The target is a YlbF family regulator.

Target sequence: MSIEDYSTELIKTAKELKELAFEYKKARADYSQALNGLITLIHKASLAGDKASFDNKIPKLLETQFKDEAAMLIKQFHGSQALYKGLEEVLKAYQAHISGIQSVIKYNLSGEIAEATKHKYGGN

Starting nanobody, numbered sequentially rather than by an antibody scheme: QVQLVESGGGVVQAGGSLRLSCAASGSFFHPLKMAWYRQAPGNVRRLVAAIGSASGYTNYEDSVRGRFTISRDNAENTVSLQMNSLKPEDTAIYYCNVKFLLKDPYPLENSWGQGTQVTVSS

Folding the sequences together gives this model.
Amino acid sequence: MSIEDYSTELIKTAKELKELAFEYKKARADYSQALNGLITLIHKASLAGDKASFDNKIPKLLETQFKDEAAMLIKQFHGSQALYKGLEEVLKAYQAHISGIQSVIKYNLSGEIAEATKHKYGGN
Amino acid sequence: QVQLVESGGGVVQAGGSLRLSCAASGSFFHPLKMAWYRQAPGNVRRLVAAIGSASGYTNYEDSVRGRFTISRDNAENTVSLQMNSLKPEDTAIYYCNVKFLLKDPYPLENSWGQGTQVTVSS
Repeated sequence: MSIEDYSTELIKTAKELKELAFEYKKARADYSQALNGLITLIHKASLAGDKASFDNKIPKLLETQFKDEAAMLIKQFHGSQALYKGLEEVLKAYQAHISGIQSVIKYNLSGEIAEATKHKYGGN
Repeated sequence: QVQLVESGGGVVQAGGSLRLSCAASGSFFHPLKMAWYRQAPGNVRRLVAAIGSASGYTNYEDSVRGRFTISRDNAENTVSLQMNSLKPEDTAIYYCNVKFLLKDPYPLENSWGQGTQVTVSS
């Protein structure tokens, strides 16, 4: 694979990373929106004083008059969390791939400079 | 296991419109990107348009920008391609593609539809 081929692969990988980053940002935003919505419903349902943890209060909302809104927010909360956590691993893999391509380009250029210098000064 | 079913292809006169639809079914964790590709006879399959499943970020091939619009159904795993001002060079088999995560975070996977023929006559 030539330096030109590696450069083409770098550009392609960076474009894909950008697309996945938009998905990540949206998933984080959806998570935060659902979290805030669930906190609001916990207070409206008078569950804020309940000693149960946040995670254990969420299903209790399904036993209240807010059950339909809670069901929607619970789906968004868990779905967006699973999505952004999965995307974190994919983004790490893309960054590692980019770093690997950059290292190969740097290594090949160093070899070309050394060979050119050898020819310029008599090739010892 | 994800199955994709395309519909909406057919024969149309130049300048006409078609709407392609693709419904995803089966067990998958999260769709990340839904896309349409096309393959003309003797050519490789090429991206036409893509949309981020959560973000809505869109990307179009230059030759279709302004004429084609990709969209997704908020309630379903359905992606659509509205094709306006169709030209004979748009004639191809159109394929739906979904990129998604499985339950464990490590395979990033693809699924492809069987393809739907679009023919634009002069």

All structures here are computed, and the effects on binding are estimates that no experiment has tested.

Q: How would Gly52Trp, in the binder's CDR2, change the interaction with the target?

A: It is predicted to strengthen it greatly. The starting nanobody has no reliable placement on the target, whereas the mutant settles against a helical surface, with Trp52 lying on the target's Glu16, Glu19 and Leu20. The broad indole ring probably provides an anchor that glycine cannot, covering the leucine and the carbon stems of the glutamates. This mutant becomes the current lead.

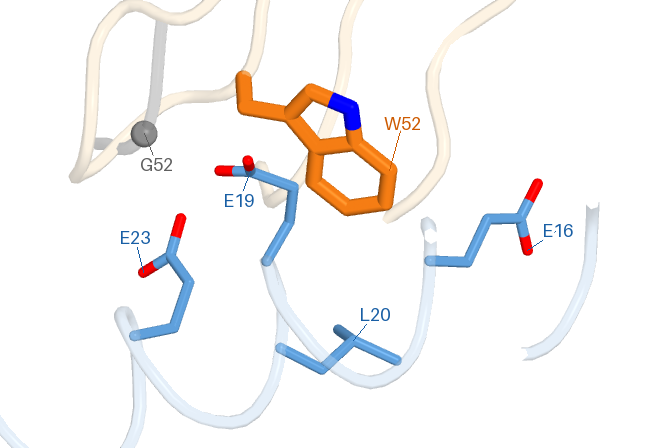
Gly52Trp, with the old residue in gray, the new side chain in orange, and target Glu16, Glu19, Leu20 and Glu23 in blue. Throughout, dashed lines are the polar contacts of just the one model drawn; the text goes by what most predictions agree on, which may be fewer bonds.

Q: What is the net effect on binding of Ser55Asn in CDR2 together with Leu101Met in CDR3?

A: A large predicted loss. In the current lead, Ser55 hydrogen-bonds to target Glu19 and rests against Phe22, while the binder's Leu101 meets target Leu87. The mutant cannot be placed with confidence, and this result alone does not separate the two substitutions. Neither is kept.

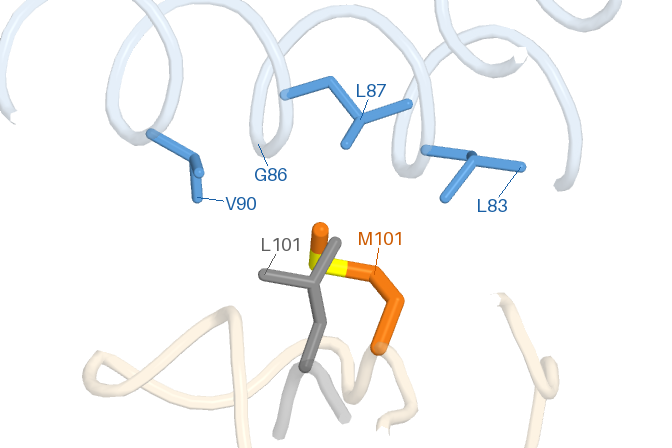
Leu101Met beside target Leu83, Gly86, Leu87 and Val90.

Q: Does Ser55Asn on its own weaken the interaction?

A: Yes, the modelled interaction weakens, and the placement is again uncertain. Asparagine's amide may fit poorly where the serine hydroxyl bonds to target Glu19. The loss is smaller than in the double mutant, which suggests that Leu101Met does additional harm there. Ser55 stays.

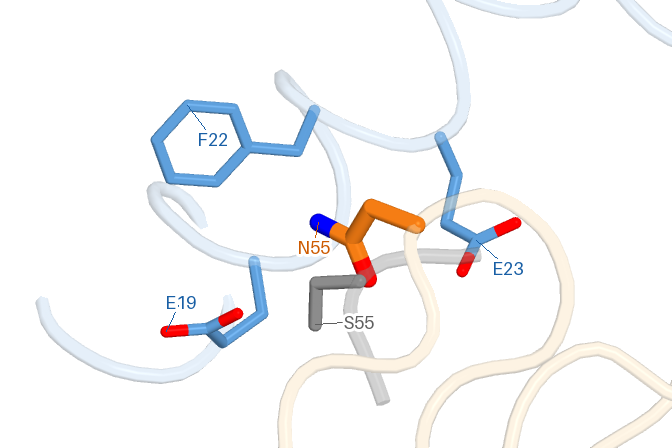
Ser55Asn near target Glu19, Phe22 and Glu23.

Q: How would Lys99Leu, in CDR3, change the interaction?

A: It likely wouldn't change it, according to the prediction. Lys99 only grazes target Glu16 and Tyr94, and leucine finds no lasting partner. Elsewhere, binder Leu101 gains target Gly86, while Phe29 leaves target Ala82 and Leu83 and His30 loses its hydrogen bond to target Glu23. The lysine's charge seems to contribute little, and the current lead stands.

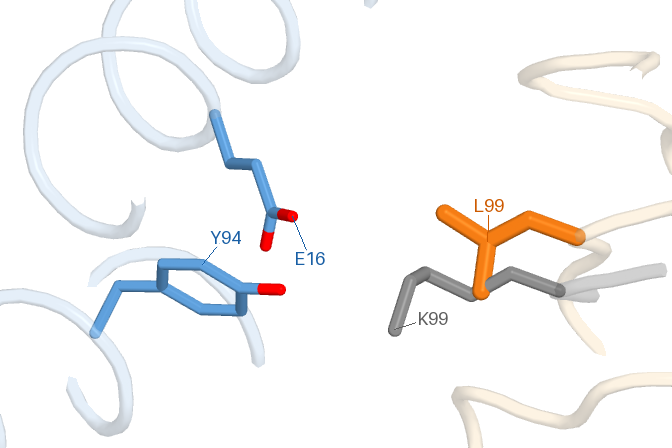
Lys99Leu with target Glu16 and Tyr94.

Q: What is the net effect of giving the current lead Ala54Asn in CDR2 and Tyr106Val in CDR3?

A: A net loss in predicted binding. Ala54 sits against target Phe22 and Glu23. Asparagine keeps the backbone hydrogen bond to Glu23 and adds a bond to that residue's main chain, but leans on Lys26 and Leu83 instead. Nearby, binder Trp52 and Ser55 gain contact with Glu23 as His30 and Leu32 lose it, and Trp52 leaves target Glu16.

The short Val106 gives up the tyrosine's contacts with target Ala82 and Gly86. Losing that aromatic cover may outweigh the new hydrogen bonds, although either substitution could be responsible. Both are dropped.

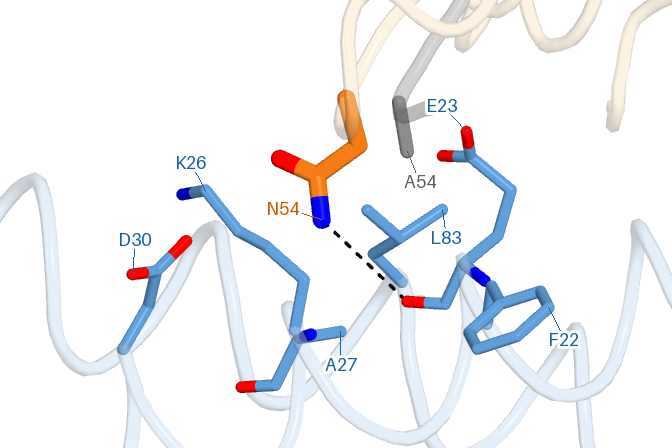
Ala54Asn among target residues including Phe22, Glu23, Lys26 and Leu83.

Q: Does the CDR2 combination of Ala54Ser, Ser55Thr and Tyr57Ser weaken the interaction?

A: No, the computed interaction is essentially unaffected. Ser54 and Thr55 both hydrogen-bond to target Glu23. Ser57 replaces the tyrosine's packing against target Glu19 with a hydrogen bond, while position 55 gives up its own bond to that residue. Binder His30 and Leu32 lose Glu23, Trp52 shifts from target Glu16 to Glu23, and Leu101 gains target Gly86. The added hydroxyls may merely exchange bonds to water for bonds to glutamate. The current lead is unchanged.

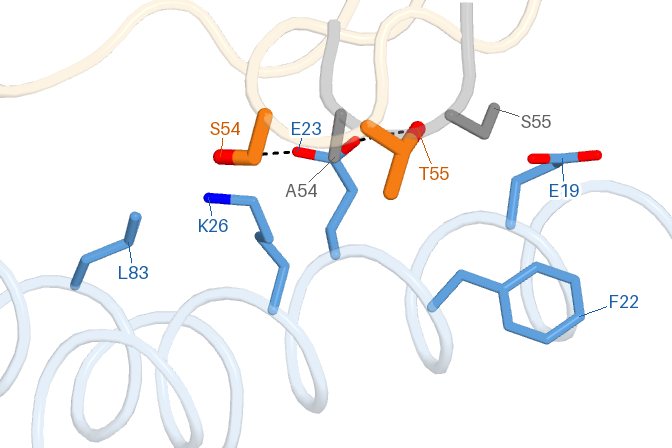
Ala54Ser and Ser55Thr with target Glu19, Phe22, Glu23, Lys26 and Leu83.

Q: How would Ser55Arg in CDR2, paired with Pro107Ser in CDR3, change the interaction?

A: The pair is expected to strengthen it. Arg55 stays against target Phe22 and replaces serine's hydrogen bond to Glu19 with a salt bridge, though it also approaches the target's positive Lys18. Position 107 has no stable contact before or after. Binder Trp52 gains target Glu23 as His30 loses it, and Leu101 moves from target Leu87 to Leu83 and Gly86. The salt bridge is a plausible cause, but removing a proline could also reshape CDR3. Both substitutions enter the current lead.

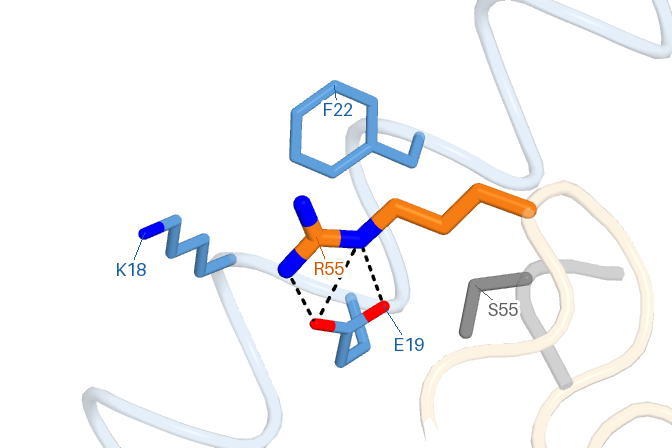
Ser55Arg beside target Lys18, Glu19 and Phe22.

Q: What is the net effect on binding of Leu108Tyr, in CDR3?

A: A large loss is predicted. Leu108 nestles against target Val90 and Tyr94, and with tyrosine there the binder has no dependable placement. This hydrophobic patch may lack room for a longer, rigid ring with a polar tip. Leu108 stays.

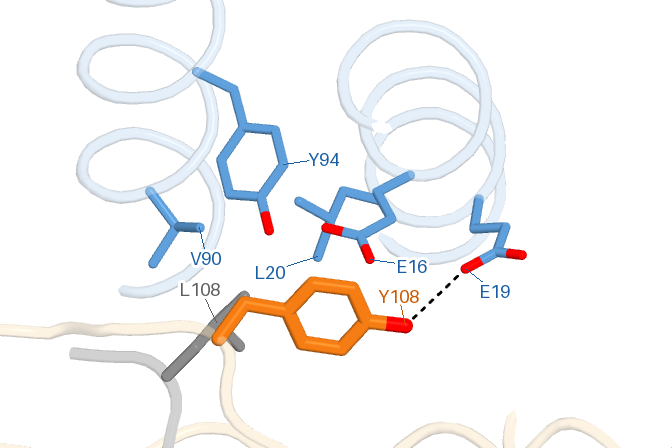
Leu108Tyr among target residues including Leu20, Val90 and Tyr94.

Q: Does Leu32Arg in CDR1, with Leu101Thr and Leu108Phe in CDR3, weaken the interaction?

A: Yes, predicted binding falls sharply. In the current lead, Leu32 touches target Glu23, Leu101 covers target Leu83 and Gly86, and Leu108 meets target Val90 and Tyr94. Arginine might seem a natural partner for Glu23, yet no convincing complex emerges. Disrupted nonpolar packing is a likely reason, though no single substitution can be blamed. None is kept.

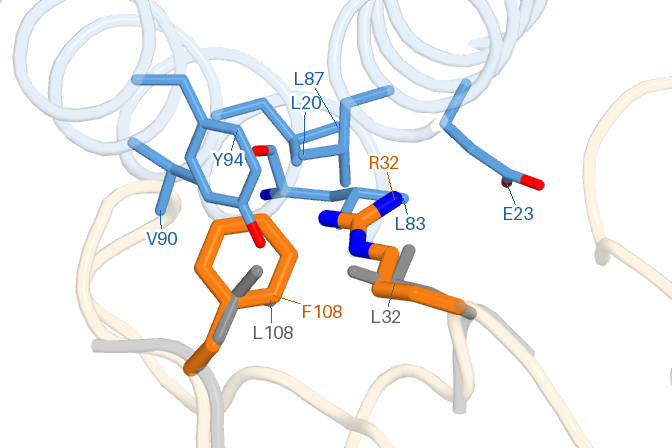
Leu108Phe and Leu32Arg, with the mutant laid onto the earlier design's pose, near target Glu23, Leu83, Leu87, Val90 and Tyr94.

Q: How would Leu32Gly, Arg55Lys and Leu108Asn, one in each CDR, change the interaction?

A: They are predicted to weaken it severely, leaving the binder's position unresolved. Glycine removes the side chain that touches target Glu23, and asparagine puts a polar amide where leucine meets target Val90 and Tyr94. Lysine preserves the charge that pairs with target Glu19, so it looks the mildest change, but its effect is not isolated. The current lead stands.

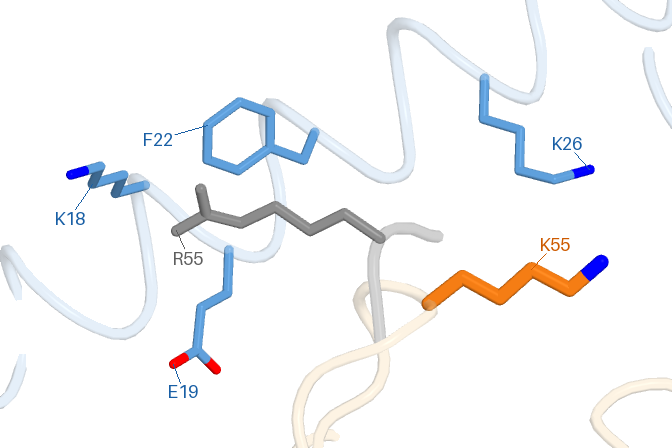
Arg55Lys with target Lys18, Glu19, Phe22 and Lys26.

Q: What is the net effect when the current lead takes Tyr57Ala in CDR2?

A: A net gain in computed binding. Tyrosine lies against target Glu19, whereas alanine hardly reaches it, so the contacts do not explain the gain. Possibly the smaller residue leaves more room for binder Arg55 to pair with that glutamate. Tyr57Ala is carried forward.

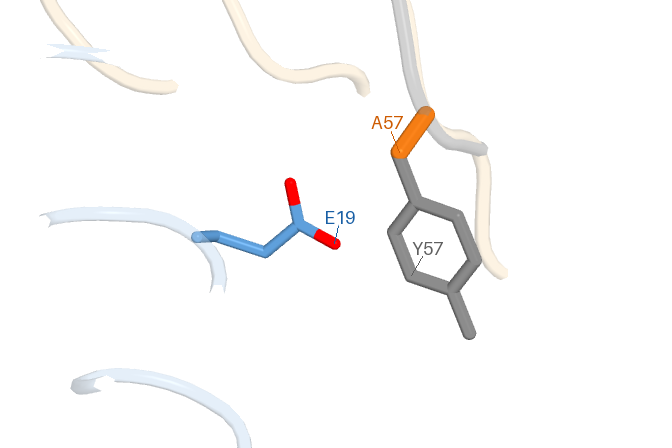
Tyr57Ala next to target Glu19.

Q: Does Leu102Ala, in CDR3, weaken the interaction?

A: No, predicted binding stays about the same. Neither side chain holds a contact with the target, which probably explains the tolerance. Binder Leu108 picks up target Leu20 without clear benefit, and this mutant does not replace the current lead.

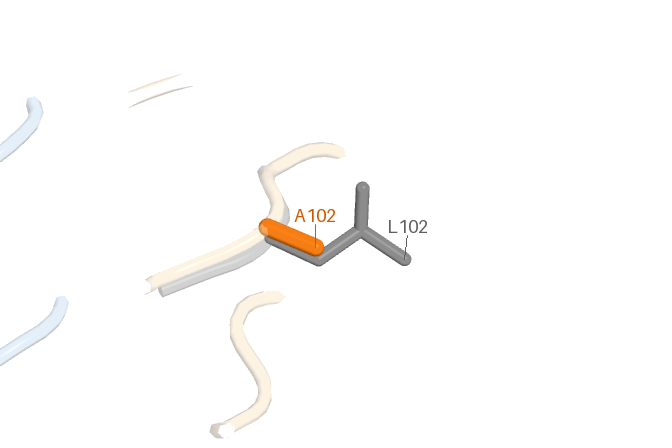
Leu102Ala, with no target residue close enough to be drawn.

Q: How would Ser53Met, in CDR2, change the interaction?

A: It would weaken the modelled interaction greatly. The backbone of Ser53 hydrogen-bonds to target Glu23, but Met53 makes no persistent contact. Its neighbours suffer too, with Trp52 losing target Glu23 and Ala54 losing target Lys26. New contacts from binder His30 to Glu23 and from Tyr106 to target Ala82 do not compensate. The longer side chain may displace the loop, which shows how a backbone bond can depend on side-chain choice. Ser53 stays.

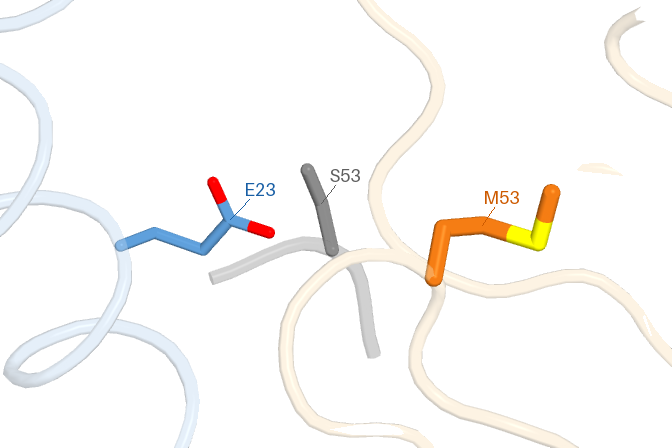
Ser53Met beside target Glu23.

Q: What is the net effect of Phe29Val in CDR1 with Leu102Ala and Pro105Gly in CDR3?

A: A predicted gain in binding. None of the three old residues consistently touches the target in the current lead. Val29 now rests on target Gly79, Gly105 brushes target Gly86, and Ala102 remains out of contact. Binder Leu108 gains target Leu20, as it does with the neutral Leu102Ala alone. The gain therefore seems to need Phe29Val, Pro105Gly or both, perhaps through a closer fit or a more pliable loop. All three join the current lead.

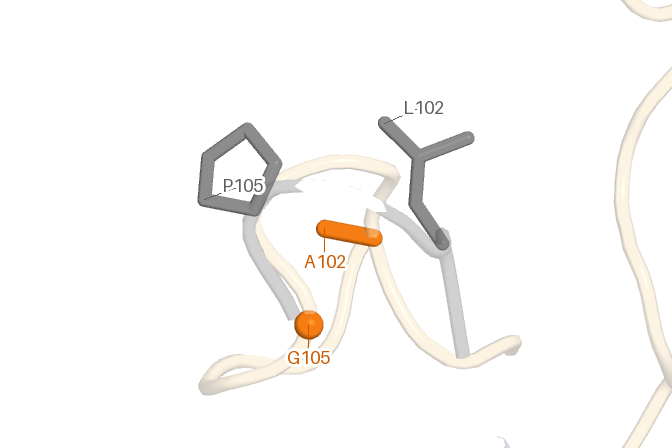
Pro105Gly and Leu102Ala, with the old binder laid onto the new pose and no target residue close enough to be drawn.

Q: Does Arg55Ile in CDR2, with Leu101Phe and Tyr106Arg in CDR3, weaken the interaction?

A: Yes, the predicted interaction is far weaker, and the binder sits differently. Position 55 abandons target Phe22 and the Glu19 salt bridge for Ala93, Tyr94 and His97. Position 101 moves from target Leu83 and Gly86 to Lys15, and Arg106 loses the tyrosine's contact with target Glu89. The new partners probably reflect the overall shift more than any one side chain's preference. None of these substitutions is kept.

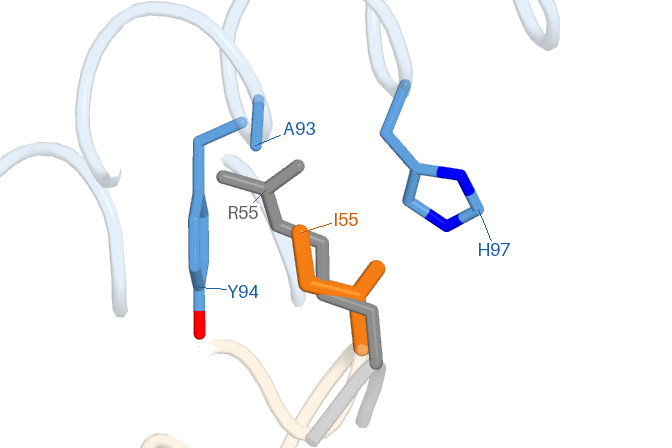
Arg55Ile, with the old binder laid onto the new pose, near target Ala93, Tyr94 and His97.

The best design carries Phe29Val, Gly52Trp, Ser55Arg, Tyr57Ala, Leu102Ala, Pro105Gly and Pro107Ser. It has a confidently modelled interface and is predicted to bind far better than the starting nanobody.

Final sequence: QVQLVESGGGVVQAGGSLRLSCAASGSFVHPLKMAWYRQAPGNVRRLVAAIWSARGATNYEDSVRGRFTISRDNAENTVSLQMNSLKPEDTAIYYCNVKFLAKDGYSLENSWGQGTQVTVSS

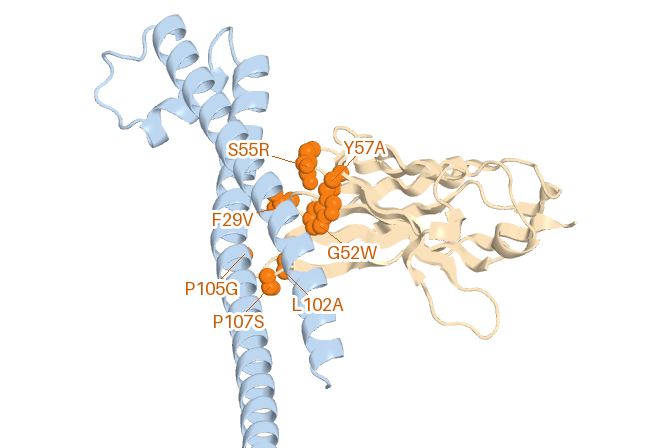
The final complex, with the target in pale blue, the binder in pale orange and the side chains that differ from the start as orange spheres.

Against this target, the predictions favor a large aromatic at binder position 52, spread over target Glu19, Leu20 and Glu23. Beside it, they favor small residues at 53 and 54, whose backbones bond to Glu23, and alanine over tyrosine at 57. Arginine at 55 appears to suit target Glu19 and Phe22, while binder Lys33 pairs with target Glu16.

Leucines at binder positions 32, 101 and 108 cover the nonpolar surface formed by target Leu20, Leu83, Gly86, Leu87, Val90 and Tyr94, and binder Tyr106 rests on target Glu89. The predictions argue against methionine at 53, asparagine at 55, tyrosine at 108 and combinations that replace those leucines. Extra hydrogen bonds to Glu23 bring no computed gain in the mutants that make them, so preserving close packing looks the better priority.